Scientist: The target is peptide methionine sulfoxide reductase MsrB: MAQTPRKVQLSDEEWRRRLSPEEYRVAREGGTEPAFTGRYWDHKEEGVYRCVCCGTPLFSSETKYDSGTGWPSFWAPIEEANVAYREDRSLLMRRTEVLCAACDAHLGHVFDDGPPPTGRRYCMNSAALRFSPGPPPG

The starting binder is an antibody Fv, numbered sequentially along each chain: VH: EVQLQQSGAELVKPGASVKLSCKASGYSLTDSLIHWVKQRPGRGLEWIGRIAYGNGSTKYNEKFKSKATLTVDKPSSTAYMQLSSLTSEDSAVYYCARRIGSEDGTYFYWGQGTTLTVSS VL: QAVVTQESALTTSPGETVTLTCRSSTGAVTAGNGANWVQEKPDHLFTGLIGGTSNRVPGVPARFSGSLIGNKAALTITGAQTEDEAIYFCALRYNGLLVFGGGTKLTVL

This is the structural model for those sequences.
């Protein structure tokens, strides 16, 4: 199984053509959708959440849980190599940004207040994800 | 400081329906869930259900699915709970509680409660 | 169905530290249960204290803190005050459903 994603680099113009305005604002410009408004915060179906930009598998329904925050939340990525991390030193707080490793799409942030086994909470924007139903990969 | 205003006390007859309200003044509920909770003396608190204000999505405690209907009216910043086919078991204080999403977690802000008395 | 259990009553004194607990019938309480604590004072006055296990609601005094201790959620009042005499409920989330405990009557003498 190829676990290191290939880089996907497109121009801003190409991403704008492929993505809805809200998907572009979040995934390419680093925006955040409002809590409890996205399509996946209360979504329970079995499947895989892929990068909205490039289709890289990012999270499995098996790690999804109800965090109560208003965003879809996961305790682990489907494959560690498929996500990347960057320090986000916003005013008044420090956060760890989570990016798609293949195309650098902004996904959301990770926190250390999650449940076992990892203790992590991947707090993701629905607008950066696209769900594919079916049994998660192995 | 009060974050939610609930409607006043209700006295109703068995078999009737009642619609209780929960209103925010001066702010948007778009990023909120509105939860509804029943309190009877000696019975503690029972969660009835919640509604996502922005899109109307609901989730109910199975015990209340045939009893309660949750709705919102976006222009008035008001959430409603209708209780149907009332019996004396429905006499209680009913609370709405606003759950606000944030990256740090979630918080509840409670309304003042509405007393419902079902009496023949 | 999940049952959430709290102490029925606790007594403390002004200045003391007291810890209230919240147990789940399904097993250890984790961050995934998003423990919430609410204070009820006379005349049905409900004030949210803690959400998401440990996040203090803005405006709640710093003497209130939330944590996980020994498979339970806990509310700790460090330096209890007479005004803290109240009933305290916890609530745990299970797959989007919320279950309240029976409440703990805290007496401060």

Where does it sit?

Colleague: On a site made mostly of loops. VH covers the target's Phe36 and Trp41 and reaches Asp42 and the strand residue Arg95, while VL meets Asp66, Ser67 and Pro116. All the structures and binding effects here come from computation, not measurement.

Scientist: What does K59M in CDR-H2 of VH do?

Colleague: Predicted binding is stronger, so this becomes the running best. Lysine and methionine both only graze the target's Lys44, and VH Ser102 loses a backbone hydrogen bond to the target's Thr69. The contacts don't explain the gain, though removing a positive charge near Lys44 may ease repulsion.

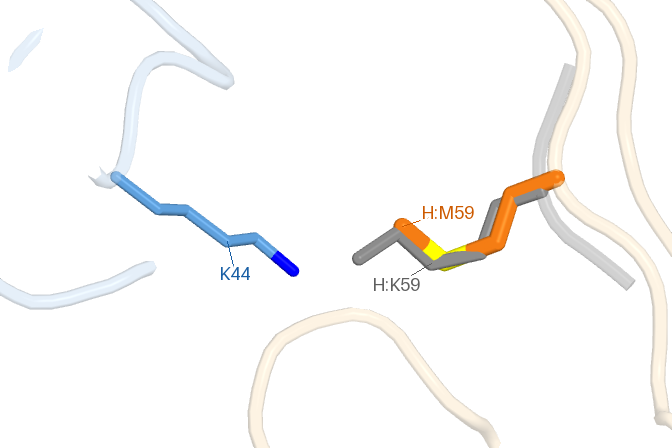
VH K59M beside the target's Lys44, with the old side chain gray, the new one orange and target residues blue. These views use one predicted model apiece and draw its polar contacts as dashes; the description keeps to bonds found in a majority of the models.

Scientist: And VH R50W, in the same loop?

Colleague: Computed binding goes down sharply, and the design has no reliable placement. Arg50 lies against the target's Trp41 and forms a salt bridge with Asp42. Tryptophan cannot pair with that charge, and its rigid ring may not fit.

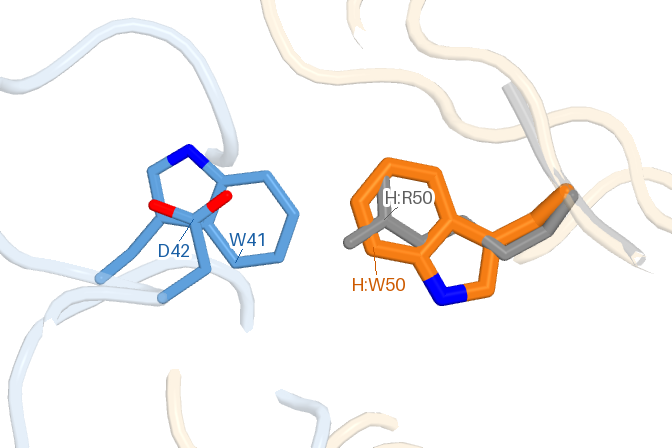
VH R50W laid onto the earlier pose, with the target's Trp41 and Asp42.

Scientist: How does VL R93Q fare in CDR-L3?

Colleague: It is far inferior by the score, with an uncertain pose. Arg93 makes a salt bridge to the target's Asp66 and hydrogen bonds to the backbone of Asp66 and Ser67. Neutral, shorter glutamine probably cannot reproduce that network.

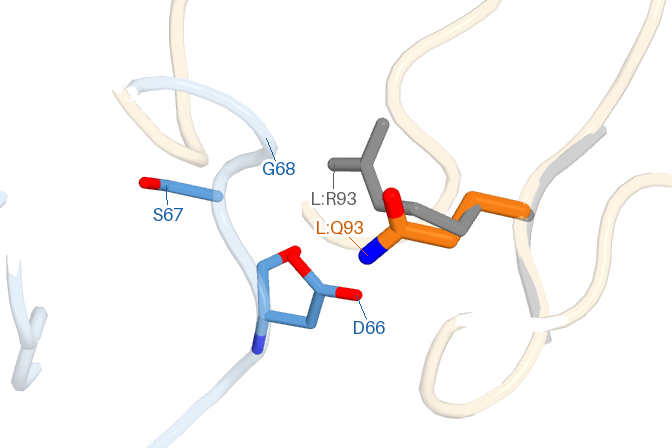
VL R93Q laid onto the earlier pose, with the target's Asp66, Ser67 and Gly68.

Scientist: What about VL T30M in CDR-L1?

Colleague: Predicted binding is much weaker. Methionine rests on the target's Pro116, as threonine does, but VL Ala31 loses contact with the target's Gly114, and VL Arg93 stops nestling against Ser67. The longer side chain may displace its neighbors.

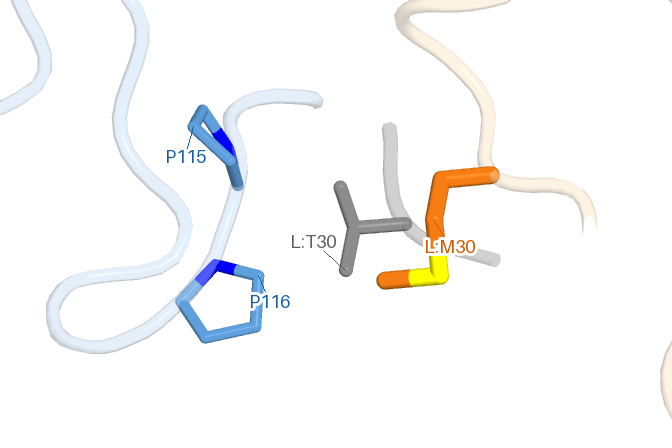
VL T30M near the target's Pro115 and Pro116.

Scientist: Back in CDR-L3, what comes of VL G96L?

Colleague: It is predicted to destabilize the complex. Leucine keeps glycine's backbone hydrogen bond to the target's Asp66 and adds contact with Asp42, Lys44 and Asp66. Those are all charged, so a greasy side chain may shield them from water without offering a polar partner.

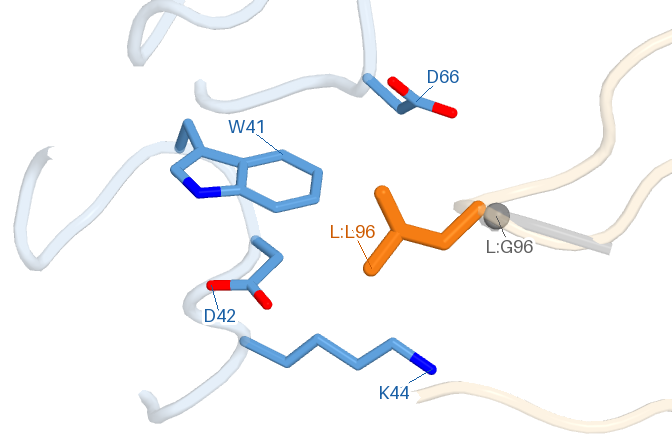
VL G96L among the target's Trp41, Asp42, Lys44 and Asp66.

Scientist: And VH S32R in CDR-H1?

Colleague: Computed binding goes down. Serine only brushes the target's Phe36, whereas arginine leans on Thr37. Meanwhile VH Leu33 loses contact with the target's Trp41, and that hydrophobic contact may be worth more than the new one.

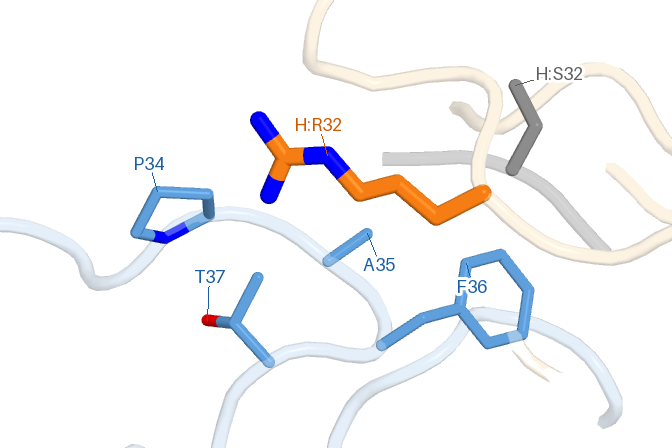
VH S32R near the target's Ala35, Phe36 and Thr37.

Scientist: What happens with VH E103V in CDR-H3?

Colleague: That design is inferior by the score. In the running best, Glu103 forms a salt bridge with the target's Arg95, hydrogen bonds to His109, and lies against Trp71 and Phe111. Valine keeps the Trp71 contact and a backbone hydrogen bond to Arg121 but gives up the rest. Even among aromatic rings, this spot seems to favor charge and reach.

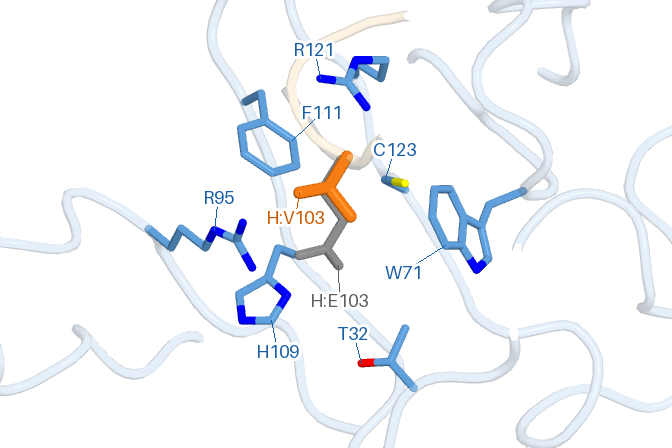
VH E103V with the target's Trp71, Arg95, His109, Phe111 and Arg121.

Scientist: Staying in that loop, what of VH G101S?

Colleague: Predicted binding is far weaker, and no dependable pose emerges. Gly101 skims the target's Ala35, Phe36, Gly68, Thr69 and Trp71. With so many neighbors, even serine may lack room, or the loop may need a backbone shape that favors glycine.

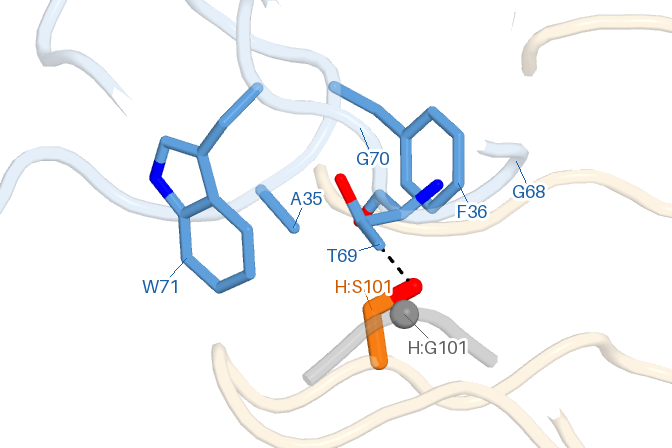
VH G101S with the target's Ala35, Phe36, Gly68, Thr69 and Trp71.

Scientist: And VH G101D?

Colleague: Computed binding again drops steeply, with the placement unresolved. Aspartate would bring both bulk and charge into the same narrow space. Since neutral serine also fares badly, charge is unlikely to be the whole reason.

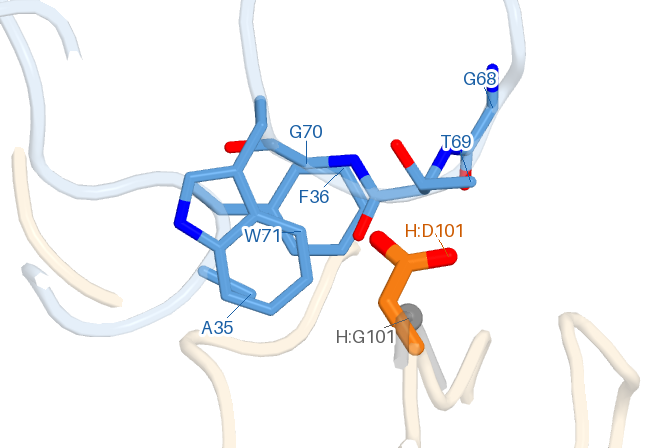
VH G101D laid onto the earlier pose, with the target's Phe36, Gly68, Thr69 and Trp71.

Scientist: What does VH G101H give?

Colleague: Weaker predicted binding than the running best, though the drop is smaller than with serine or aspartate. The antibody takes a different pose, where His101 makes a backbone-to-backbone hydrogen bond with the target's Asp112 and touches Asp113. That shift fits the idea that the original pose leaves no room for a side chain here.

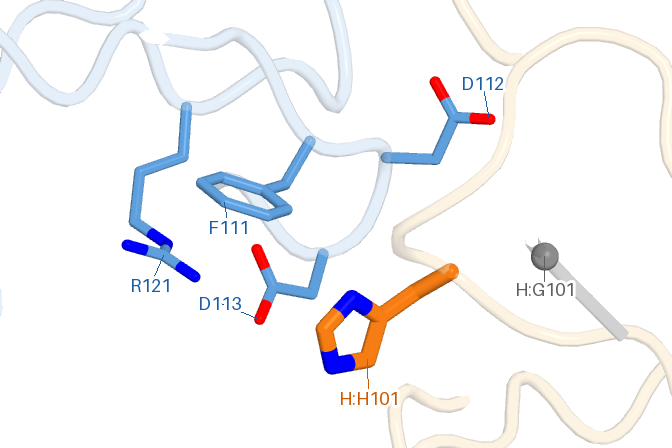
VH G101H with the old binder laid onto the new pose, near the target's Asp112 and Asp113.

Scientist: How about VL R93K?

Colleague: It is predicted to destabilize the complex greatly. Lysine retains arginine's contacts with the target's Ser67 but loses those with Asp66, including the salt bridge. VL Ala31 also parts from the target's Gly114. Taken with the glutamine result, this suggests that arginine's broad guanidinium group, able to bond in several directions, matters beyond its charge.

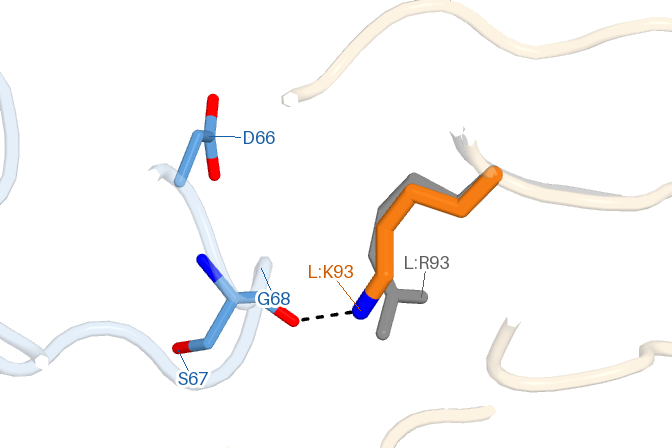
VL R93K with the old binder laid onto the new pose, beside the target's Asp66, Ser67 and Gly68.

Scientist: What is the effect of VH S57R in CDR-H2?

Colleague: Computed binding goes up, and this edit joins K59M in the running best. Just before the edit, Ser57 makes only glancing contact with the target's Asp42. Arginine forms a salt bridge to it and a hydrogen bond to the backbone of Gly38. These apparently outweigh a lost hydrogen bond between VL Asn95 and the target's Lys44.

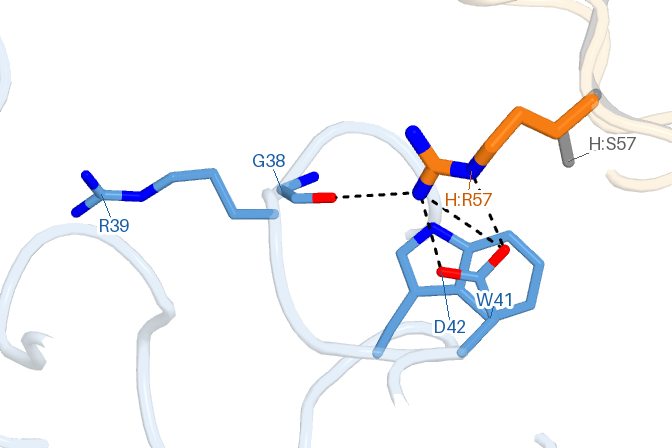
VH S57R with the target's Gly38, Arg39, Trp41 and Asp42.

Scientist: And VH S32L?

Colleague: By the score it is far inferior, and its pose is too uncertain to read contacts from. Leucine might seem a natural partner for the target's Phe36, which serine hardly reaches. Yet both larger residues tried here lose ground, perhaps because they disturb how CDR-H1 sits.

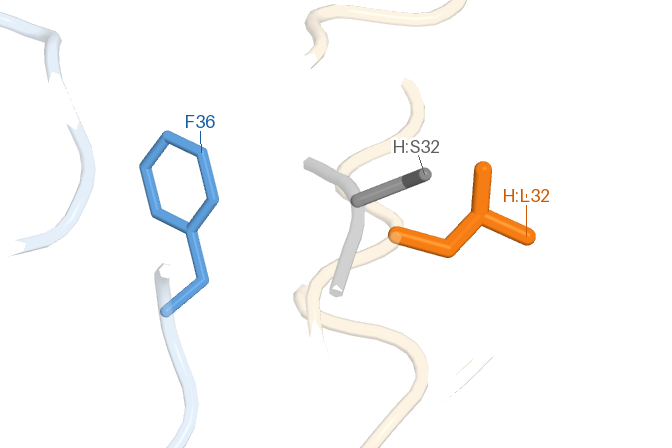
VH S32L laid onto the earlier pose, beside the target's Phe36.

Scientist: Where does VL T30R land?

Colleague: Predicted binding is much weaker. Threonine's contact with the target's Pro116 goes, and arginine finds no lasting partner. VH Thr106 trades packing against the target's Gly68 for Phe36, VH Asp31 leaves Ala35, and VL Arg93 loses its hydrogen bond to the Asp66 backbone. As with methionine, a long side chain here seems to unsettle other contacts.

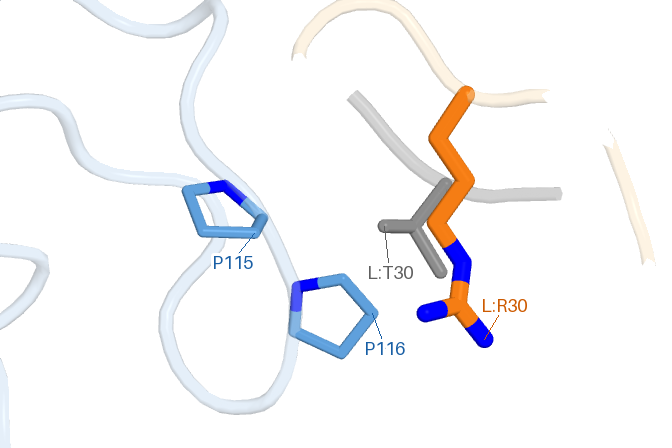
VL T30R near the target's Pro115 and Pro116.

Scientist: What about VH R99H in CDR-H3?

Colleague: It is predicted to stabilize the complex and is carried into the running best. Histidine keeps arginine's contact with the target's Phe36, and also touches Gly68 and hydrogen bonds to its backbone. VH Thr106 loses its own bond to that backbone, while VH Glu103 and VL Arg93 lose packing against the target's Trp71 and Asp66, respectively. A compact ring that both packs and bonds may suit this spot well enough to cover those losses.

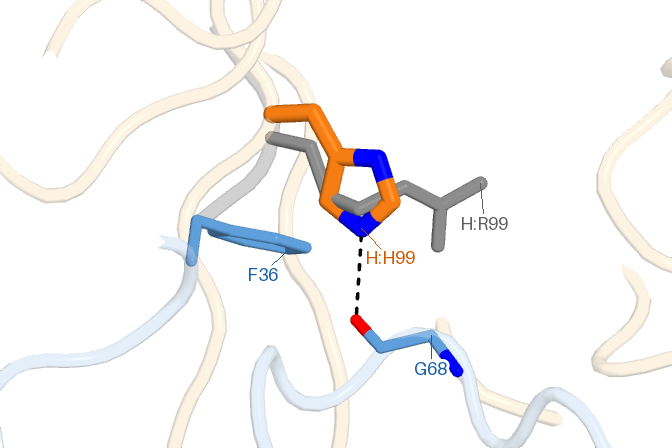
VH R99H with the target's Phe36 and Gly68.

Scientist: And VH A52W in CDR-H2?

Colleague: Computed binding goes far down, with no trustworthy pose. Ala52 already sits against the target's Trp41, so there is probably no space for a large ring in place of its methyl group.

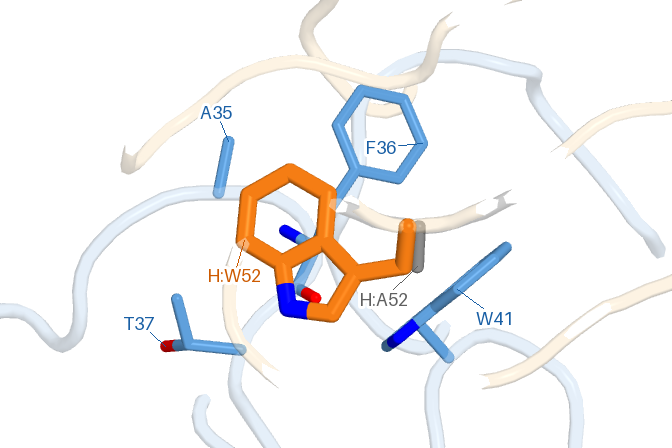
VH A52W laid onto the earlier pose, with the target's Phe36, Thr37 and Trp41.

Scientist: Which design is best overall?

Colleague: The one with VH S57R/K59M/R99H and VL unchanged. Its predicted binding is much stronger than the starting design's, and its interface is modelled with confidence: VH: EVQLQQSGAELVKPGASVKLSCKASGYSLTDSLIHWVKQRPGRGLEWIGRIAYGNGRTMYNEKFKSKATLTVDKPSSTAYMQLSSLTSEDSAVYYCARHIGSEDGTYFYWGQGTTLTVSS VL: QAVVTQESALTTSPGETVTLTCRSSTGAVTAGNGANWVQEKPDHLFTGLIGGTSNRVPGVPARFSGSLIGNKAALTITGAQTEDEAIYFCALRYNGLLVFGGGTKLTVL

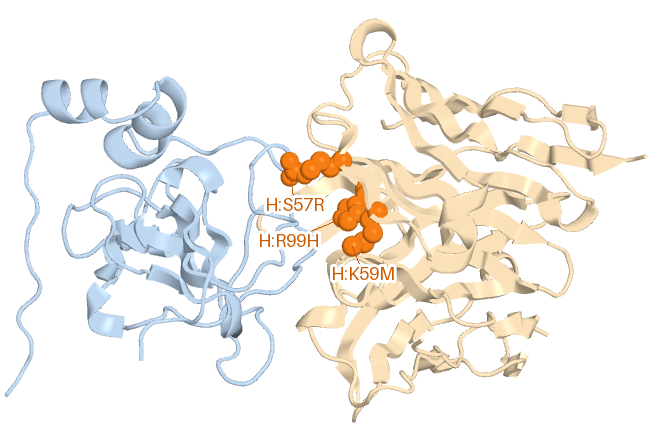
The final complex, with the target pale blue, the binder pale orange and the side chains of VH S57R/K59M/R99H as orange spheres.

Scientist: So what does this target want from a binder?

Colleague: The predictions favor well-placed charges around a snug aromatic patch. VH Arg50 and Arg57 pair with the target's Asp42, VL Arg93 with Asp66, and VH Glu103 with Arg95. VH Leu33 and Ala52 give the target's Phe36 and Trp41 close hydrophobic contact, while VH His99 links Phe36 to the Gly68 backbone. Near the target's Lys44, methionine is preferred to lysine at VH 59.

They also favor small residues at VH Ser32, Ala52 and Gly101, and at VL Thr30 and Gly96. Avoid adding bulk there, putting a greasy side chain among the target's Asp42, Lys44 and Asp66, or giving up the salt bridges, even by swapping VL Arg93 for lysine.